# Editing a minibinder against a Pseudonocardiaceae ABC transporter protein

The target is an ABC transporter family protein from Pseudonocardiaceae, possibly a single domain of it.

Target sequence: MSLRLPTDSITVLLGPSVPRRRLMNRLDDATGRCGSGHDAAVVRLRAREADPVGDRLAAVAAARGGDTAMVLVDRLTDGLDAHDRGTVLAALRDLATGGVAVLVDDIDPVAALAVADRALRVDRNGEVAWEELLYLAS

Starting binder: NSAKALLKKLYKEASPDYSEQQKLWFMESDADRELEKTEDPKEKKIIEEAIAEIEKQLEELKQ

In silico complex, binder last:
């Protein structure tokens, strides 16, 4: 089953870690990066715990533009304190424009959902479902 | 039991400003990270039981 993420939107990925990893890898592979290594249709952003916050912000800024259709934000805030995490997550909003879909797997899902539009849950079998954001119902 | 003790600890660590759904998301994320670090099968089972209960409570919120 192919997954179609909403464009101009930030989606946070929830669920068990192994299925989340598999989904991220599938989206990275399935959108044309496998075997080519040069197509900018999918950009995967990932950080090591020691990477400075400035480098992470620069990577976010660099992901904007070109032929990008999807940005996979893969544990980009690992190792950051709450303030710097919020800063990096807020910067993701600049990516979700011009027909771009952003998918986020973050160490802090509550912080990620504060800047996101929706959540997608993957279950143990790899099946996906939209998670209703109850705290936004009014 | 041990899974209930873990749930109580995780709930206490969540921000008091979180909604119940946000607390459960935080708890699931934190428990999943502990599961990744854990090698002892008995301890893994306790964490897995806690995660299953968190997911059950997430579903109950959607009634």
């Amino acid at each position: 089953m192919s997954l179609r993420l909403p464009t101009d939107s930030i989606t946070v990925l929830l669920g068990p870690s192994v299925p989340r990893r598999r989904l991220m890898n599938r989206l990275d592979d399935a959108t044309g990066r496998c075997g080519s290594g040069h197509d900018a249709a999918v950009v995967r952003l990932r950080a090591r715990e020691a990477d400075p916050v400035g480098d992470r912000l620069a990577a976010v800024a660099a992901a904007r533009g070109g032929d990008t259709a999807m940005v996979l934000v893969d544990r980009l805030t690992d190792g950051l304190d709450a303030h710097d995490r919020g800063t990096v997550l807020a910067a993701l909003r600049d990516l979700a424009t011009g027909g771009v879909a952003v998918l986020v797997d973050d160490i802090d899902p509550v912080a990620a959902l504060a800047v996101a539009d929706r959540a997608l849950r993957v279950d143990r079998n790899g099946e996906v479902a939209w998670e209703e954001l109850l705290y936004l119902a009014s | 039991n041990s899974a209930k003790a873990l749930l109580k600890k995780l709930y206490k660590e969540a921000s008091p400003d979180y909604s119940e759904q946000q607390k459960l998301w935080f708890m699931e994320s934190d428990a999943d990270r502990e599961l990744e670090k854990t090698e002892d099968p008995k301890e893994k089972k306790i964490i897995e039981e806690a995660i299953a209960e968190i997911e059950k409570q997430l579903e109950e919120l959607k009634q």

All structures and binding effects described here are computed predictions, not measurements.

## 1. Q22Y+E55V

Binder Q22, in helix 2, rests against target V110 and Y135, while E55, in helix 3, only grazes the target. In the computational screen, Q22Y+E55V is predicted to weaken binding, so the starting design stays. The mutant has no reliable placement on the target. Tyrosine may be too bulky beside V110, but neither edit is tested alone.

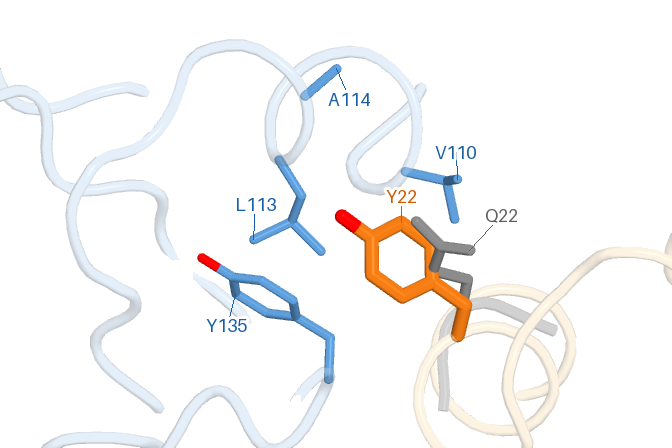
Q22Y near target V110 and Y135, with the old side chain gray, the new one orange and target residues blue. Only one of the repeated predictions is pictured each time, with dashes for its possible hydrogen bonds; the description keeps to bonds found in a majority of the models.

## 2. W25E+R33V

Binder W25 lies against target L14, L113, L133 and Y135 and hydrogen-bonds to E131; binder R33 leans on target I107. The mutant is predicted to stick far worse than the best design so far. No convincing complex emerges, plausibly because a charged glutamate cannot replace a large ring on a hydrophobic patch.

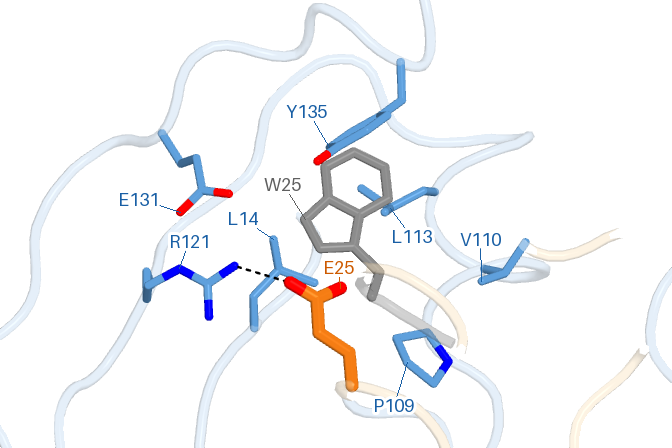
W25E among target L14, L113, E131 and Y135.

## 3. E28Q+D32T

Binder E28 forms a salt bridge with target R121. Binder D32 forms another with target R20 and hydrogen-bonds to S17. The prediction for E28Q+D32T: likely a much poorer binder. Its position on the target is uncertain, perhaps because both charge pairs disappear at once.

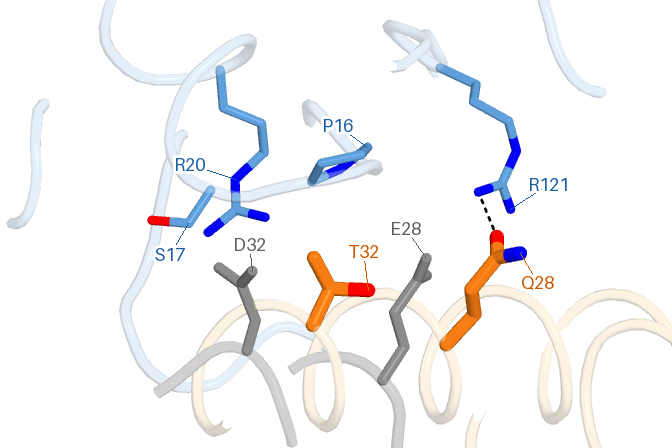
D32T and E28Q with target S17, R20 and R121.

## 4. R33D+E36S

Binder R33 contacts target I107, and E36, one helical turn along, hydrogen-bonds to target S17. As I read the prediction, R33D+E36S is a large gain for binding, and the mutant becomes the best design so far.

D33 makes a backbone hydrogen bond with target S17 and a salt bridge with target R21, while S36 hardly reaches the surface. Binder Y18 and F26 gain contacts with target D108, and binder E28 with target P16, although binder Q21 lets go of target E132 and L134. An acid probably suits this arginine-bearing region better than another arginine, but E36S may contribute too.

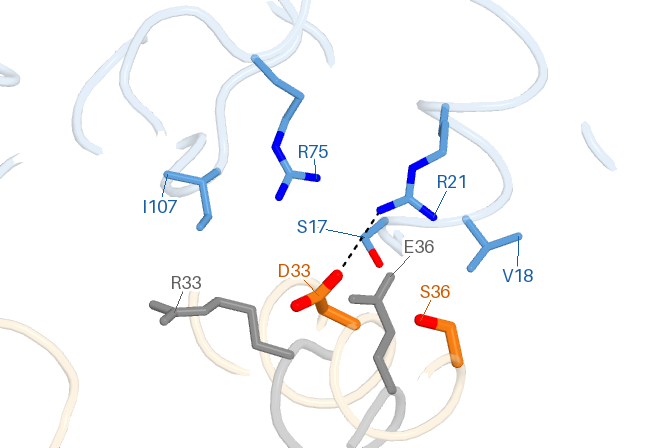
R33D and E36S near target S17, R21, R75 and I107.

## 5. E28Y+L61S

Binder E28 now sits against target G15 and P16 while pairing with R121; binder L61 has no lasting contact. The screen predicts that E28Y+L61S greatly weakens binding. Y28 still meets G15 and P16, but the salt bridge goes, the binder shifts, and its Y18 and F26 lose target D108. The bulky ring may push the helix out of position.

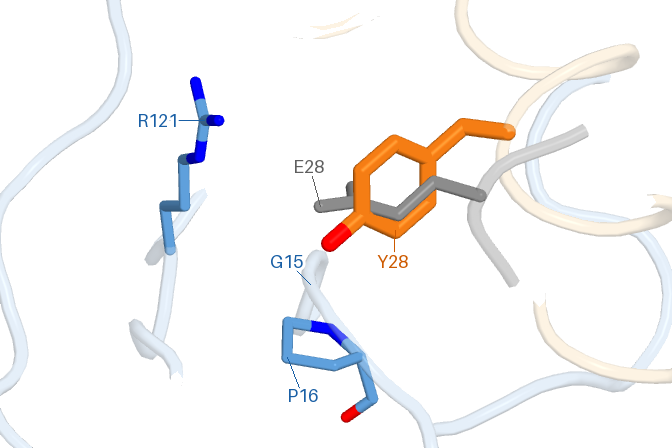
E28Y beside target G15, P16 and R121.

## 6. E28L+D30F

Binder E28, the partner of target R121, changes again, together with D30, which makes no persistent contact. The mutant is predicted to stick better than the best design so far and takes its place, keeping R33D+E36S.

The binder shifts, L28 makes no lasting contact, and F30 settles against target I107 and D108. Binder W25 gains target P109 and V110. Added hydrophobic contact may explain the improvement, though the edits are not separated. The R121 salt bridge appears dispensable here, so its loss alone may not explain mutant 5.

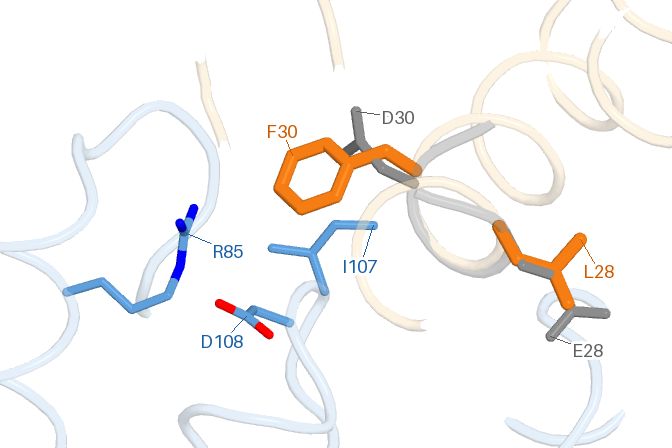
E28L and D30F with target R85, I107 and D108, the old binder laid onto the new pose.

## 7. Y18F+F30P

Binder Y18, in a loop, contacts target V110 and hydrogen-bonds to D108 and the backbone of A111. Binder F30 covers target I107 and D108. The prediction for Y18F+F30P: likely a far poorer binder. No dependable pose is found. Phenylalanine lacks tyrosine's hydrogen-bonding hydroxyl, and proline tends to break helices, so either edit could be responsible.

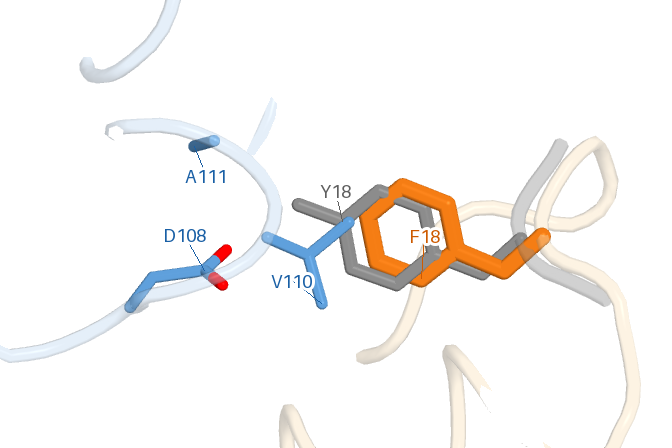
Y18F near target D108, V110 and A111, the mutant laid onto the earlier design's pose.

## 8. Y18M+D33R

Binder Y18 bonds to target D108 and A111. In the current pose, binder D33 hydrogen-bonds to target S17, touches I107 and forms a salt bridge with R75. I read Y18M+D33R as a large predicted loss for binding. The mutant cannot be placed reliably. Methionine offers neither ring nor hydroxyl, and arginine would probably repel target R75.

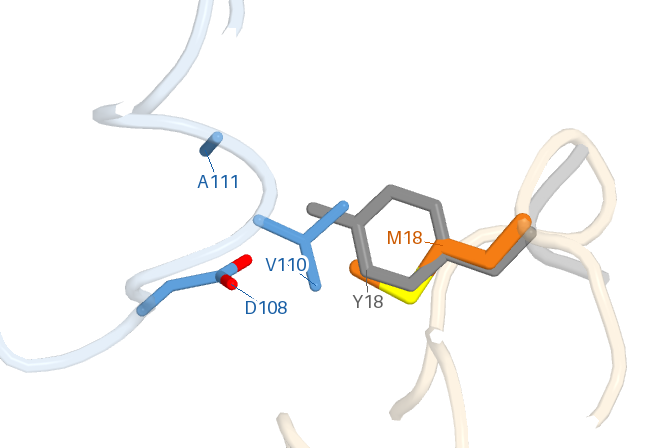
Y18M near target D108, V110 and A111, the mutant laid onto the earlier design's pose.

## 9. S29F+E48Q

Binder S29 hydrogen-bonds to the backbone of target I107 and nestles against P109; binder E48 has no regular partner. In the screen, S29F+E48Q is predicted to weaken binding sharply. The model finds no trustworthy arrangement. S29F is the likelier cause, since it puts a large ring where a small hydroxyl approaches the target backbone.

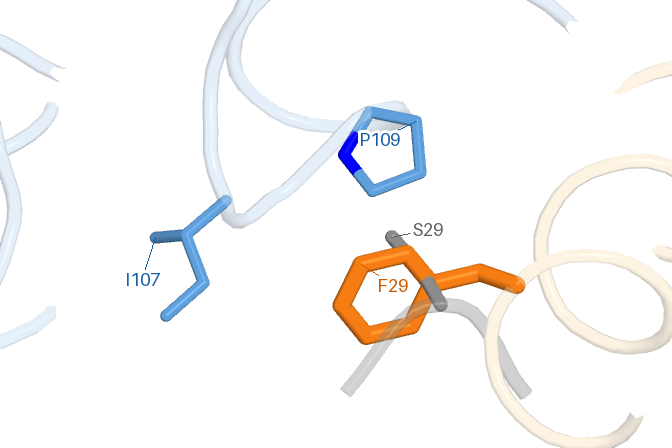
S29F beside target I107 and P109.

## 10. D32E+S36Q

Binder D32 hydrogen-bonds to the backbone of target S17, and binder S36 brushes target S17 and V18. The mutant is expected to stick far worse than the best design so far. Its docking is unresolved. Both side chains grow longer, and D32E preserves the charge, which suggests that fit matters here.

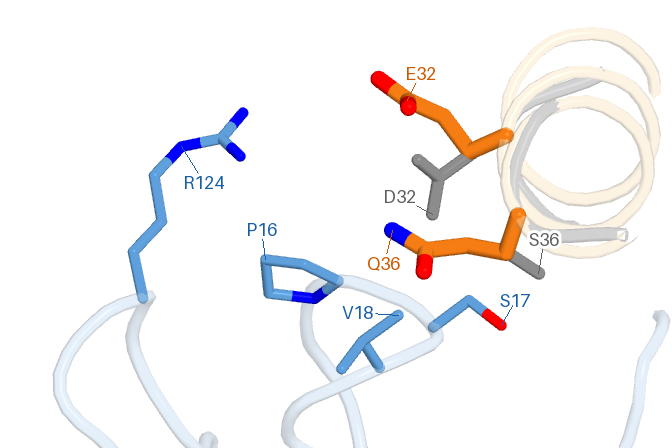
D32E and S36Q near target P16, S17 and V18, the mutant laid onto the earlier design's pose.

## 11. F30Y+K62L

Binder F30 lies across target I107 and D108, while binder K62 no longer holds on to the target. The prediction for F30Y+K62L: likely on par with the best design so far, which is retained. Y30 keeps I107 but not D108, and L62 finds no partner. The extra hydroxyl seems to offer no advantage.

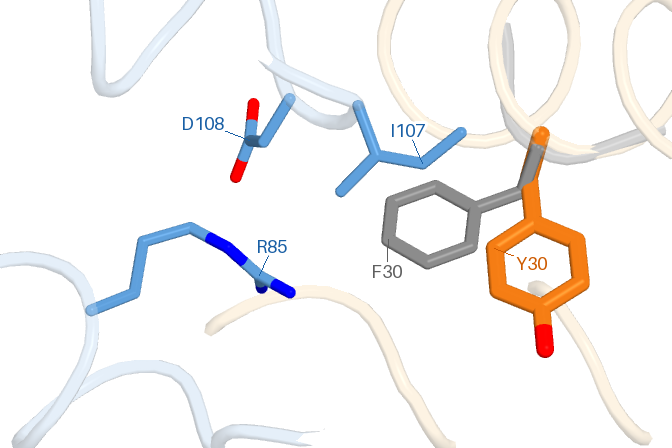
F30Y near target R85, I107 and D108.

## 12. F30L+K62N

The same binder residues change: F30, on target I107 and D108, and the unengaged K62. To my eye, F30L+K62N is a predicted non-event for binding and is not carried forward. L30 also keeps only I107, and N62 remains unengaged. Position 30 apparently needs no aromatic ring to cover that isoleucine.

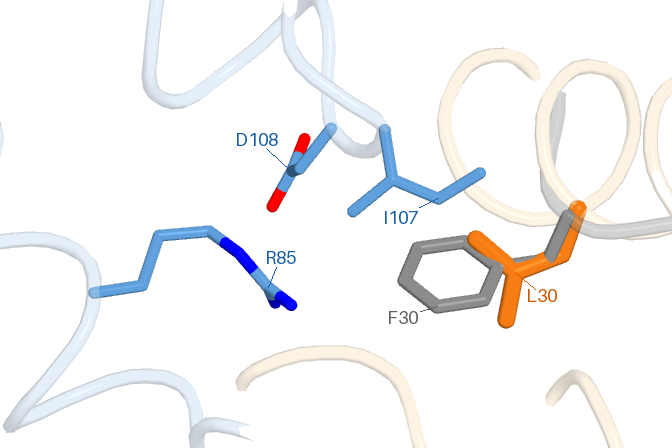
F30L near target R85, I107 and D108.

## 13. D33H+S36T

Binder D33 engages target S17, R75 and I107, while binder S36 sits at the fringe. The screen predicts much weaker binding for D33H+S36T. H33 still touches I107 and hydrogen-bonds to R75, but the salt bridge and the S17 bond are gone; T36 only skims S17. A hydrogen bond seems a poor substitute for the charge pair.

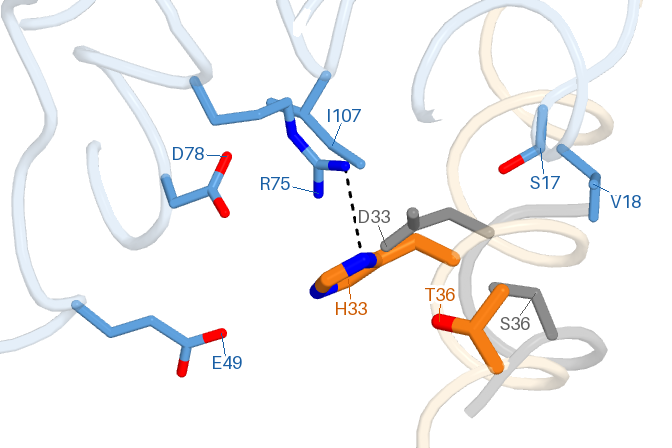
D33H and S36T with target S17, V18, R75 and I107.

## 14. S29D+D33N

Binder S29 bonds to the backbone of target I107, and binder D33 pairs with target R75. The mutant is predicted to stick far worse than the best design so far. No credible pose results. Asparagine keeps aspartate's shape without its charge, while D29 would bring an acid near target D106 and D108. Both changes could hurt.

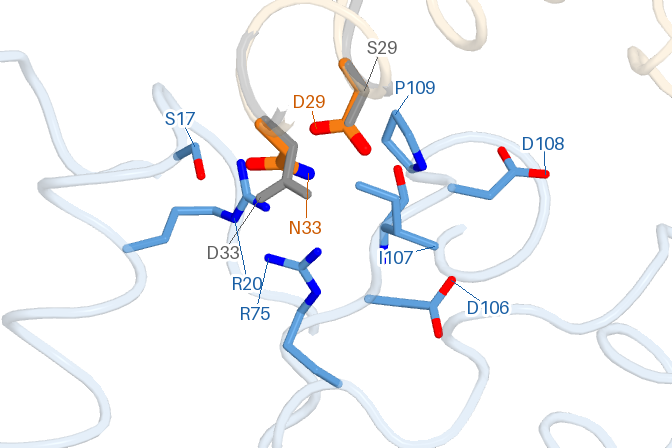
D33N and S29D near target S17, R75, D106, I107 and D108, the mutant laid onto the earlier design's pose.

## 15. Q21F+K37S

Binder Q21 makes glancing contact with target S138, and binder K37 forms a salt bridge with target E49. The prediction for Q21F+K37S: likely a much poorer binder. The complex is too uncertain to inspect. Losing the charge pair may matter, as may the added bulk at position 21.

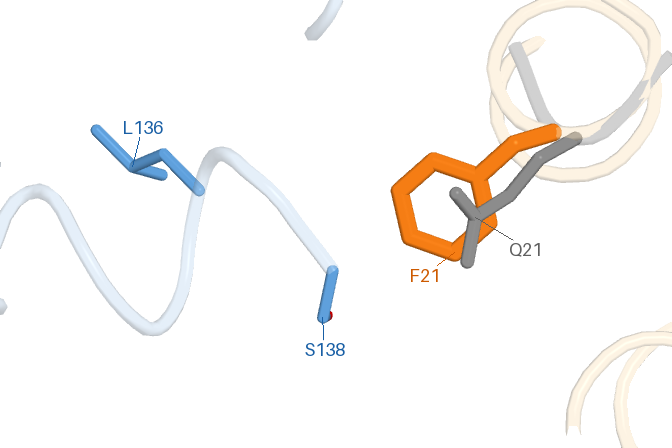
Q21F near target L136 and S138.

## 16. F30L+D33S

Binder F30 contacts target I107 and D108, and binder D33 links target S17 and R75. I take F30L+D33S as a large predicted loss for binding. L30 retains I107, and S33 hydrogen-bonds to R75 but loses the salt bridge, S17 and I107. Because F30L is tolerated in mutant 12, D33S is the probable cause.

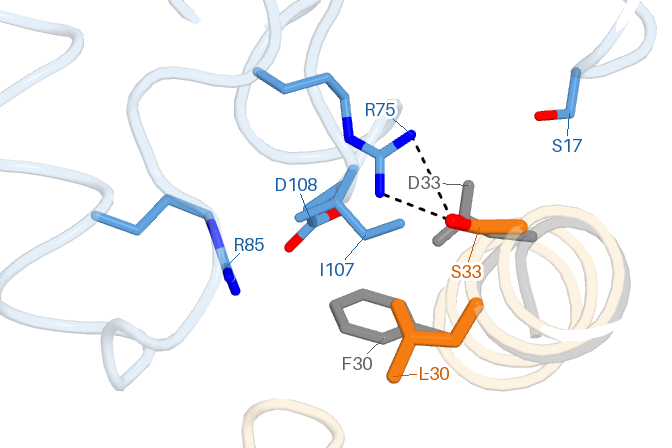
D33S and F30L with target S17, R75, I107 and D108.

## What the predictions favor

The best design overall is mutant 6, carrying E28L+D30F+R33D+E36S. It is predicted to bind far better than the starting design, with a confidently modelled interface.

Final binder: NSAKALLKKLYKEASPDYSEQQKLWFMLSFADDELSKTEDPKEKKIIEEAIAEIEKQLEELKQ

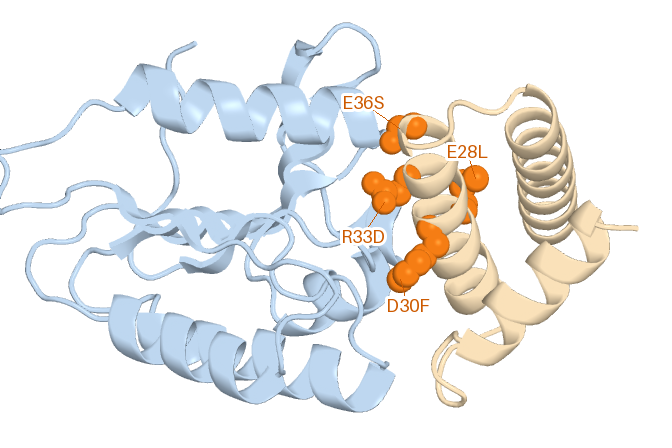
The whole final complex, with the target pale blue, the binder pale orange and side chains that differ from the start as orange spheres.

The predictions favor a binder that lays helix 2 along target residues I107 to V110. Binder W25 supplies a large hydrophobic ring against target P109, V110, L113 and L136, supported by binder Q22 on V110 and F26 on D108. Binder position 30 covers target I107 about equally well with phenylalanine, tyrosine or leucine.

Polar contacts surround this patch. The best-supported preference is aspartate at binder position 33, facing target R75 and S17: every mutant replacing it is predicted to bind far worse. The models also favor binder Y18 for target D108 and A111, a small S29 for the I107 backbone, a short D32 for the S17 backbone, and K37 for E49, although these rest on paired edits.

The changes to avoid, by these predictions, are a neutral or positive residue at binder position 33, an acid at 25 or 29, aromatic bulk at 21, 22, 28 or 29, longer side chains at 32 and 36, and proline within helix 2.